Mutating a minibinder against a conjugal transfer repressor

The target was a conjugal transfer repressor from Enterobacteriaceae, possibly a single domain of it.

Target sequence: METTTPVTHHASKATTRKNRAQRLLIKELFPALFQGNHPLPMKNGIKDDMLTQIVRRGLDISEEKLQQSLRACCCSQVYQMRIINGRARYDIDGKPVEEISKEDKKHARRRVNKYRKEYGLKPLKSALRGRRHTPSHSKEATAAVSERGLVK

Starting binder sequence: SSDDDDDEPEEQVYMFFDEAFQYLLGDIDEDDFQKAVAIIEGGKNVSLSGLFSELKDLYRRLKSEGKSDEEINEAFAAYLAEYAPEIIALLKQ

The two are predicted to dock like this:
Amino acid sequence: METTTPVTHHASKATTRKNRAQRLLIKELFPALFQGNHPLPMKNGIKDDMLTQIVRRGLDISEEKLQQSLRACCCSQVYQMRIINGRARYDIDGKPVEEISKEDKKHARRRVNKYRKEYGLKPLKSALRGRRHTPSHSKEATAAVSERGLVK
Amino acid sequence: SSDDDDDEPEEQVYMFFDEAFQYLLGDIDEDDFQKAVAIIEGGKNVSLSGLFSELKDLYRRLKSEGKSDEEINEAFAAYLAEYAPEIIALLKQ
């Protein structure tokens, strides 16, 4: 007899524990980047900075393990909300070094809205409109568009 | 499960702060906010309504001072960092 198991609308408990362990591995190595068990918005190129420190400090983590662990950090809804709500990206010393781009915030909203749909929640209203209202200070936004190498 | 799961309560606290902030911004309606809070509370005998009242007061105060949404989020993060141990302890009971 086949039971109808309602597959969970979110990751399995085993996946959740694996992701947590991977985040805590990064926290152990780079604690200044973390608030609680999730990193602050991380600067572009954070992986290369971490690899440099891993070699310099003689740390026992492979590049592949680091990459997997960083993906676990970035996939968390806590992290994506920090991107949406925050102002800055931080280096491994916990110092703000970059502004979070509007494009990165837009991507984070899409990911959060996909998660919200899985939980039966409506999308964030700003994502439906594409944009809330424009602050009046932003001639710099035009220059940032011409510098499209920052995120990719 | 076999673990003491201090991560679950801490995660719930950060998720609650994010949901509350988005609700105060007007990006989440009341119905969805209550659903998200219920998910975060997970059927435990814990109410986050008092914490929400404090966050609402903080939001309104900083808004009246002319702070940006990002500056208010930074203040929420600072509030969380200061009070998270007390809140996490309540959620573990």
């Amino acid at each position: 007899m086949e039971t109808t198991t309602p597959v969970t609308h979110h990751a399995s408990k085993a996946t959740t524990r694996k992701n947590r362990a991977q985040r805590l591995l990064i926290k152990e190595l780079f604690p200044a980047l973390f608030q609680g068990n999730h990193p602050l918005p991380m600067k572009n190129g954070i992986k290369d900075d971490m690899l440099t420190q891993i070699v310099r400090r003689g740390l026992d983590i492979s590049e592949e393990k680091l990459q997997q662990s960083l993906r676990a950090c970035c996939c968390s809804q806590v992290y994506q909300m920090r991107i949406i709500n925050g102002r800055a990206r931080y280096d491994i010393d916990g110092k703000p070094v970059e502004e979070i781009s509007k494009e990165d915030k837009k991507h984070a909203r899409r990911r959060v809205n996909k998660y919200r749909k899985e939980y039966g929640l409506k999308p964030l209203k700003s994502a439906l409109r594409g944009r809330r209202h424009t602050p009046s200070h932003s001639k710099e936004a035009t220059a940032a568009v011409s510098e499209r190498g920052l995120v990719k | 499960s076999s673990d003491d799961d201090d991560d679950e309560p801490e995660e719930q606290v950060y998720m609650f702060f994010d949901e509350a902030f988005q609700y105060l911004l007007g990006d989440i309606d009341e119905d969805d906010f209550q659903k998200a809070v219920a998910i975060i509370e997970g059927g435990k005998n814990v109410s986050l309504s008092g914490l929400f009242s404090e966050l609402k007061d903080l939001y309104r105060r900083l808004k009246s001072e002319g702070k940006s949404d990002e500056e208010i989020n930074e203040a929420f993060a600072a509030y969380l960092a200061e009070y998270a141990p007390e809140i996490i302890a309540l959620l573990k009971q």

All structures and binding outcomes here were predicted from modeled complexes rather than measured.

The first trial made I28L in the parent (the best design so far, here the starting one). I28, in the loop after the binder's first helix, lay against the target's R116 and L124. The mutation seemed strongly unfavorable to predicted binding. No reliable complex emerged, so the cause was uncertain, though the loop may have depended on where the side chain branched.

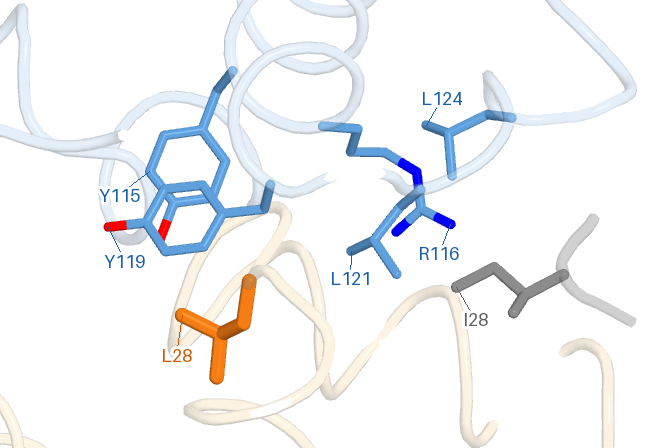
I28L on the parent's pose near target R116 and L124, with the old side chain gray, the new one orange and target residues blue. In every panel, a dashed line is a polar contact in that particular model; the text follows the consensus of the predictions, so the two can differ.

The second trial combined E10R, G26Y and I39G. E10, in the first helix, touched the target's G36 and hydrogen-bonded to its N37. The loop residue G26 grazed target K125, and I39, in the second helix, rested on target Y119. Against the parent, the set likely lost heavily on binding. The model could not place the binder with confidence. Reversing a charge, restricting a loop and removing a hydrophobic side chain were all possible causes.

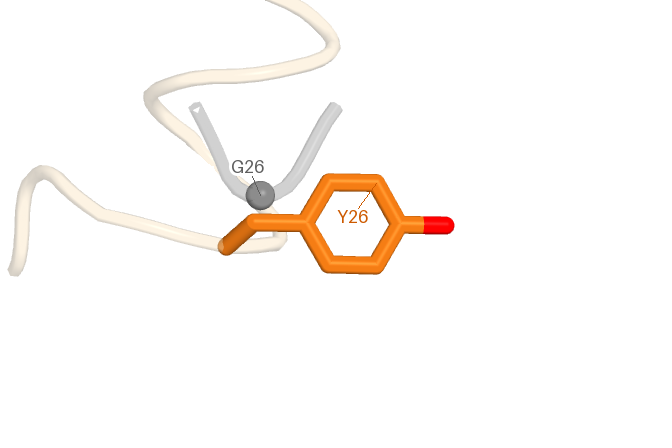
G26Y on the parent's pose, with no target residue near enough to draw.

The third trial made Q12L at a first-helix position with no lasting target contact. If tested, this variant was expected to come out ahead, and it became the parent. The leucine made no lasting contact either, so the interface did not explain the gain. It may have stabilized the binder's own helix.

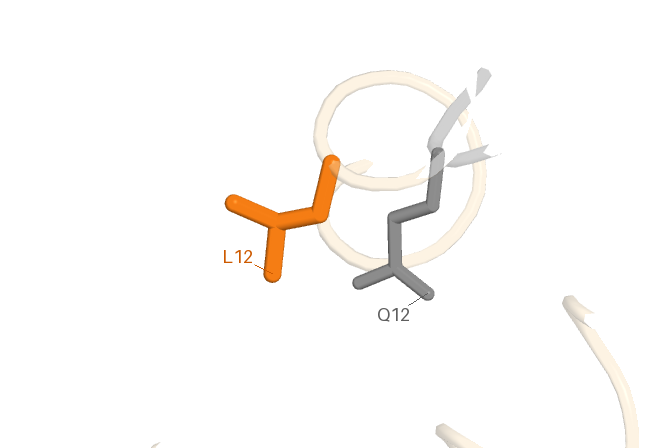
Q12L, with no target residue within drawing range.

The fourth trial joined E11L, L25Y and D32N. In the first helix, E11 formed a salt bridge with target R23 and a hydrogen bond with target H38, while L25 brushed target R129. D32, in the second helix, paired with the target's R116, lay against its L121 and K122, and hydrogen-bonded to the K122 backbone. Together the mutations appeared highly unfavorable to modeled binding. The binder docked differently, with L11 on target Q77 and Y115, Y25 on target R129, and N32 only just reaching target K122. Removing acids that had paired with arginines was a plausible cause.

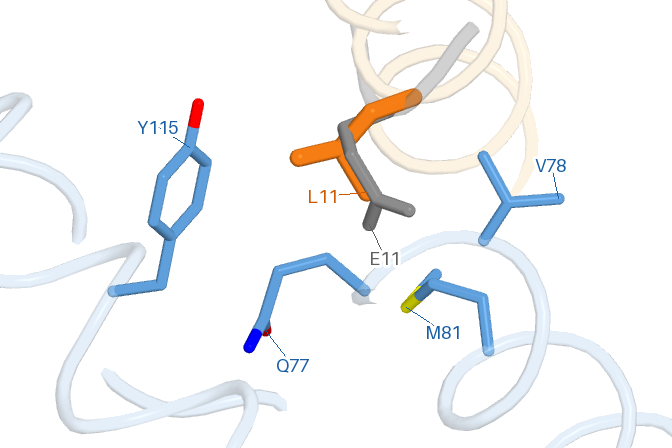
E11L with the two binders overlaid, beside target Q77, V78, M81 and Y115.

The fifth trial made D32E alone, lengthening the acid that met target R116, L121 and K122. Against the parent, it was predicted to lose. The glutamate kept the same contacts, which therefore could not account for the loss. Perhaps the longer side chain paid more to be held in place.

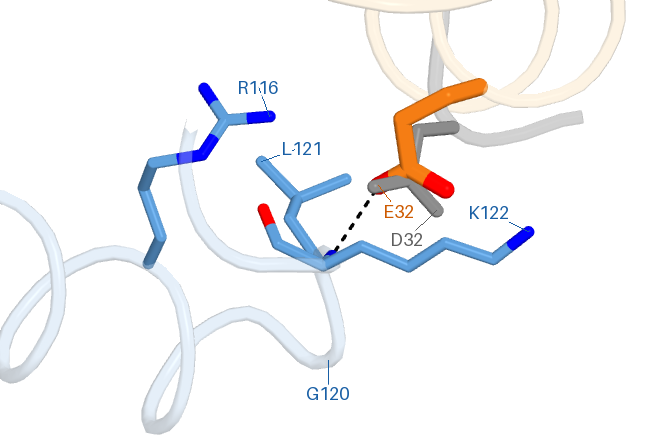
D32E among target R116, G120, L121 and K122.

The sixth trial combined F21Y, D32S and A78I. F21, in the first helix, rested on target N85, D32 had its salt bridge to target R116, and A78, in the fourth helix, skimmed target Q35. In a test, the variant was expected to fall behind the parent. The binder shifted, with Y21 still on target N85 and I78 lacking a regular partner. S32 touched target K122 but offered R116 only a neutral hydrogen bond, a downgrade that may have contributed.

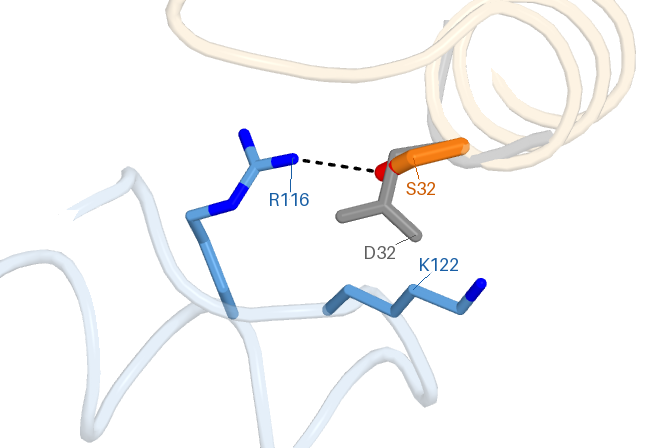
D32S with the two binders overlaid, beside target R116 and K122.

The seventh trial made F21M, replacing the ring that lay on target N85. The mutation seemed unfavorable to computed binding. Methionine found no consistent partner, and the binder moved, separating its D7 from target R20 and its E10 from target N37, although other contacts formed. A flat, rigid ring probably supported this edge better than a flexible chain.

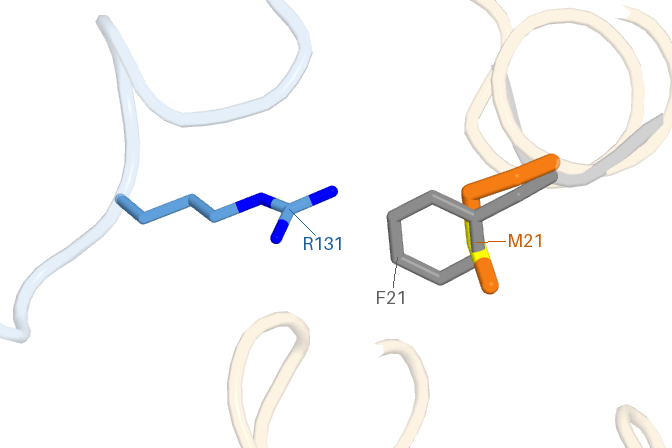
F21M with the two binders overlaid, near target R131.

The eighth trial made D4E, E10I and E19R, all in the first helix. D4 lightly touched target R17, E10 hydrogen-bonded to target N37, and E19 formed a salt bridge with target R116. Against the parent, the trio likely lost by a wide margin. No dependable pose was found. Isoleucine has no side-chain hydrogen bond to offer, and an arginine facing R116 would be repelled, but neither effect was isolated.

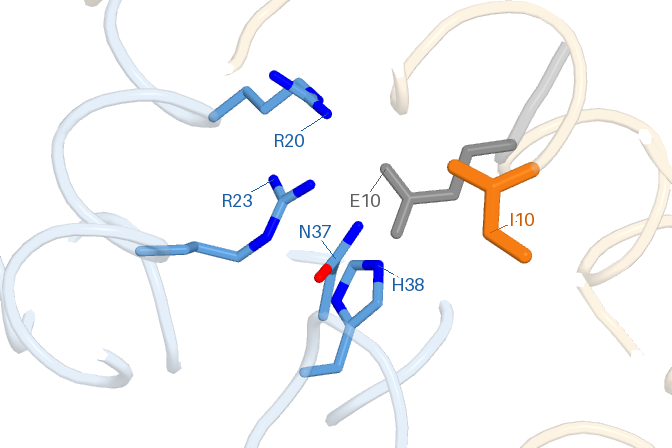
E10I on the parent's pose, near target R20, R23, N37 and H38.

The ninth trial brought together L25R, I28W and D29Q. L25 grazed target R129, I28 now only lightly met target R116 and L124, and the loop's D29 paired with target K122. If tested, the combination was predicted to trail the parent. In a shifted pose, R25 touched target A127, W28 spread over target K122, L124 and K125, and Q29 had no stable partner. The binder's E11 also lost its salt bridge to target R23. The tryptophan's broader contact apparently could not offset the lost charge pairs.

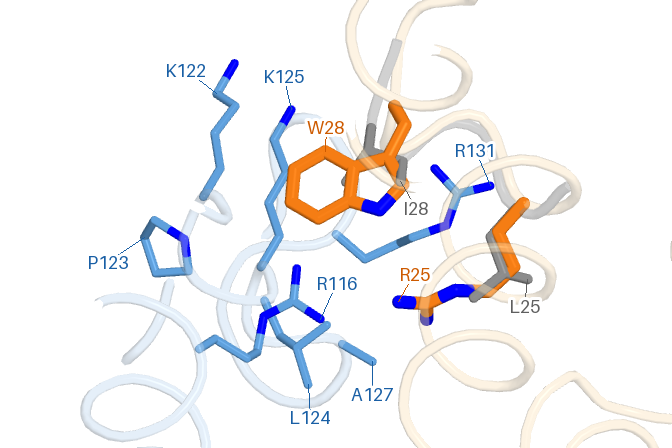
I28W and L25R with the two binders overlaid, near target K122, L124, K125 and A127.

The tenth trial made D18F in the first helix, where the aspartate lay against target M81. It appeared strongly favorable to predicted binding and was carried forward. The phenyl ring reached across the target's M81, I84, N85, V112 and L124, and the binder's Y14 gained a hydrogen bond to target R82. The likely reason was that a charged group, costly to strip of water, had given way to a ring that filled a mostly nonpolar hollow.

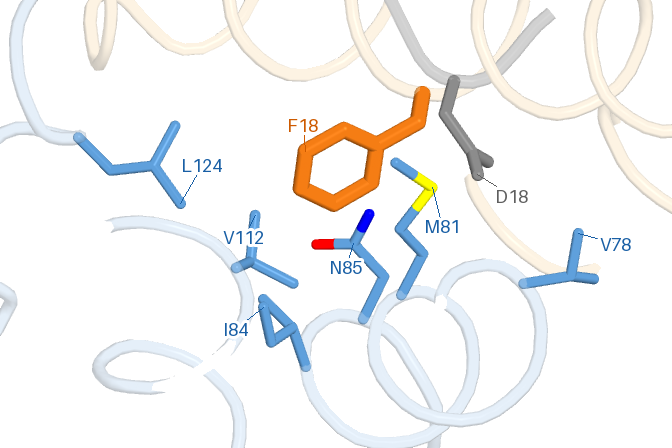
D18F among target V78, M81, I84, N85, V112 and L124.

The eleventh trial combined E10D, D32Y and A81N. E10 hydrogen-bonded to target N37, including its backbone, D32 held target R116 and K122, and A81, in the fourth helix, had no persistent contact. Against the new parent, the set was a likely loser by a large margin. The complex could not be modeled confidently. A shorter acid might have failed to reach target N37, and tyrosine could not supply the charge at position 32.

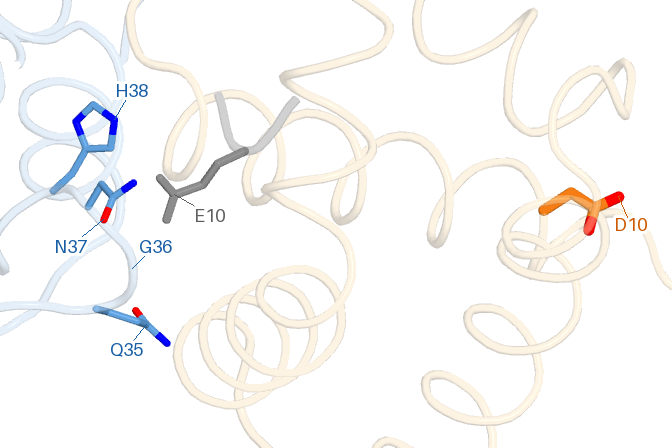
E10D on the parent's pose, near target Q35, G36, N37 and H38.

The twelfth trial made F18L, changing the side chain that spanned the hollow from target M81 to V112 and L124. If tested, it was expected to finish far behind the parent. Leucine touched only target V78 and M81, and the binder slid, breaking the bond between its Y14 and target R82. Nonpolar character alone seemed insufficient without the ring's breadth.

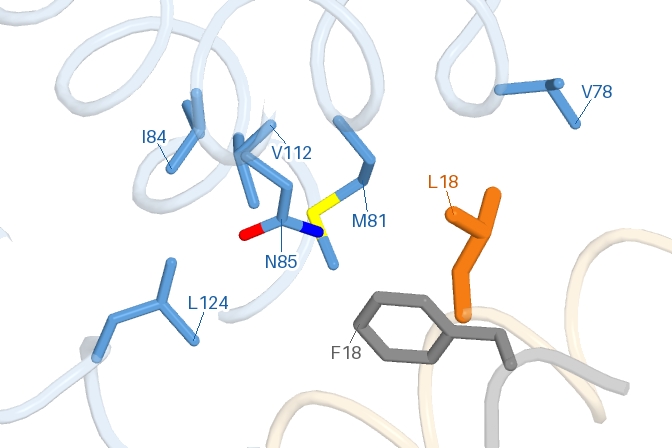
F18L among target V78, M81, I84, N85, V112 and L124.

The thirteenth trial joined Y14F, E19M and I39V. Y14, in the first helix, lay on target V78 and R82 and hydrogen-bonded to R82 and the target's Q35 backbone. E19 paired with target R116, and I39 met target Y119. The mutations seemed very unfavorable to modeled binding. No convincing pose resulted. They removed a hydroxyl, a charge and some nonpolar bulk at once, and any of these could have mattered.

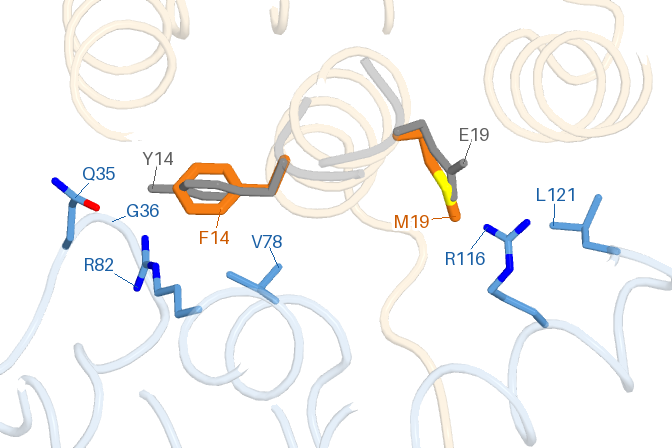
Y14F and E19M with target Q35, G36, V78, R82, R116 and L121.

The fourteenth trial made A84R at a fourth-helix position with no regular target contact. Against the parent, it likely tied on binding, and it was not kept. The arginine only skimmed target Q35 and G36, suggesting a position too peripheral to matter much.

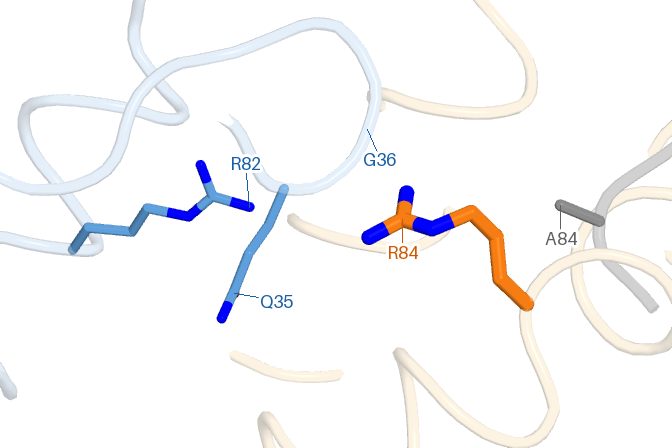
A84R near target Q35, G36 and R82.

The fifteenth trial combined P9A, M15F and A77E. In the first helix, P9 had no lasting contact and M15 rested on target Y115, while A77, in the fourth, brushed target Q35. If tested, this variant was predicted to come out ahead, and it became the parent. With the pose adjusted, F15 lay against target M81, Y115 and Y119, E77 formed a salt bridge with target R82, and the binder's D4 paired with target R17. A9 remained off the interface but may have regularized the helix. Aromatic packing, charge pairing and helix stability could each have helped.

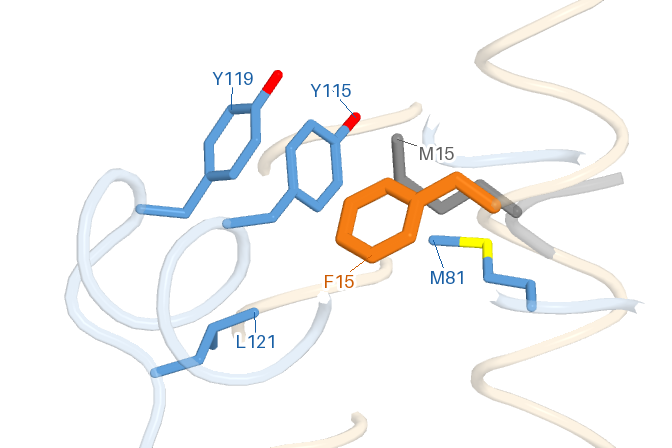
M15F beside target M81, Y115, Y119 and L121.

The sixteenth trial made F18M, where the ring still covered target M81, I84, N85, V112 and L124. The mutation appeared strongly unfavorable to computed binding. Methionine retained only target M81, and the binder shifted. As with leucine, the hollow seemed poorly filled by a side chain lacking the ring.

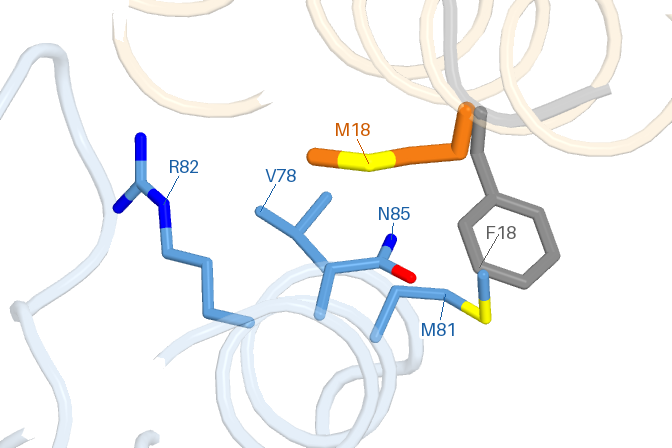
F18M with the two binders overlaid, near target V78, M81, R82 and N85.

The seventeenth trial made Q22I in the first helix, where glutamine hydrogen-bonded to target N85 and touched target L124. Against the parent, it was predicted to lose heavily. Isoleucine met target M81 instead, and the displaced binder lost the links from its D7 to target R23 and from its Y14 to target R82. The amide had probably helped fix the helix in register beside the hollow.

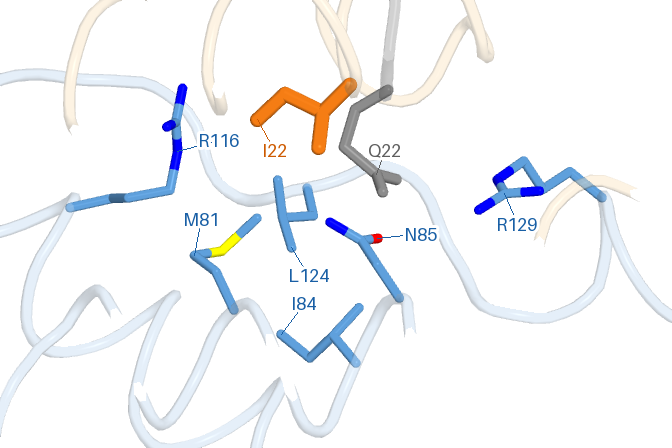
Q22I among target M81, I84, N85, R116 and L124.

The eighteenth trial made K35P in the second helix, where lysine hydrogen-bonded to the target's G120 backbone and lay along its L121. In a test, the variant was expected to fall far behind the parent. The pose moved, leaving proline with only a glancing contact to target V7. Proline could not replace the lysine's hydrogen bond and, lacking a backbone NH, probably distorted the helix too.

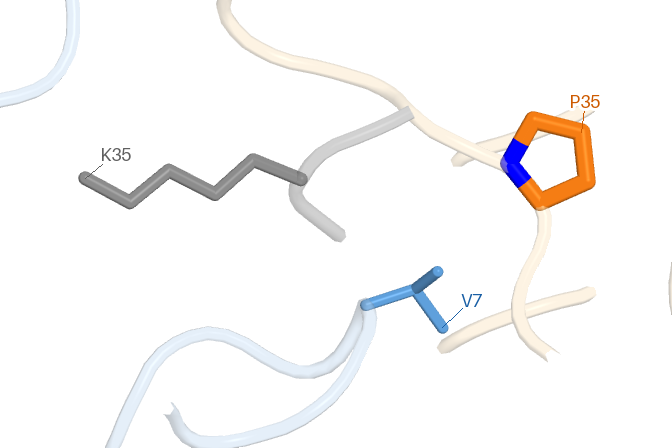
K35P with the two binders overlaid, near target V7.

The best design overall came from the fifteenth trial and carried P9A, Q12L, M15F, D18F and A77E. It had a confidently modeled interface and was predicted to bind far better than the starting design.

Final binder sequence: SSDDDDDEAEELVYFFFFEAFQYLLGDIDEDDFQKAVAIIEGGKNVSLSGLFSELKDLYRRLKSEGKSDEEINEAFEAYLAEYAPEIIALLKQ

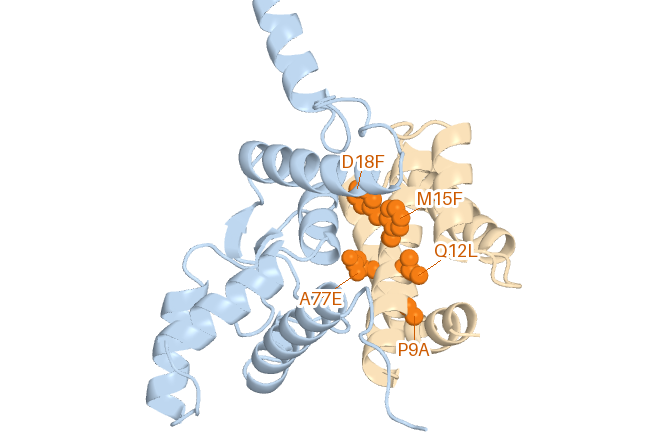
The final complex, with the target pale blue, the binder pale orange and side chains that differ from the start as orange spheres.

The predictions favored an aromatic center with a polar, largely acidic rim. The clearest preference was for phenylalanine at binder position 18, in the hollow formed by target M81, I84, N85, V112 and L124. Beside it, the binder's F21 and the amide of its Q22 met target N85. Single mutations also supported isoleucine over leucine at binder position 28 and aspartate over glutamate at 32, both against target R116. The binder's F15 on target Y115 and Y119 and its Y14 on target R82 extended the center, though neither was varied alone.

Around the rim, the favored design paired its D4 with target R17, D7 with R20 and R23, E19 with R116, D29 with K122, E74 with R87 and E77 with R82, while its E10 held the target's N37 backbone. These rested on modeled contacts and combined mutations rather than individual tests. The predictions argued against replacing the rings at binder positions 18 and 21 with aliphatic chains, making position 22 nonpolar, putting proline at position 35, and, less specifically, stripping acids from a binder facing so basic a surface.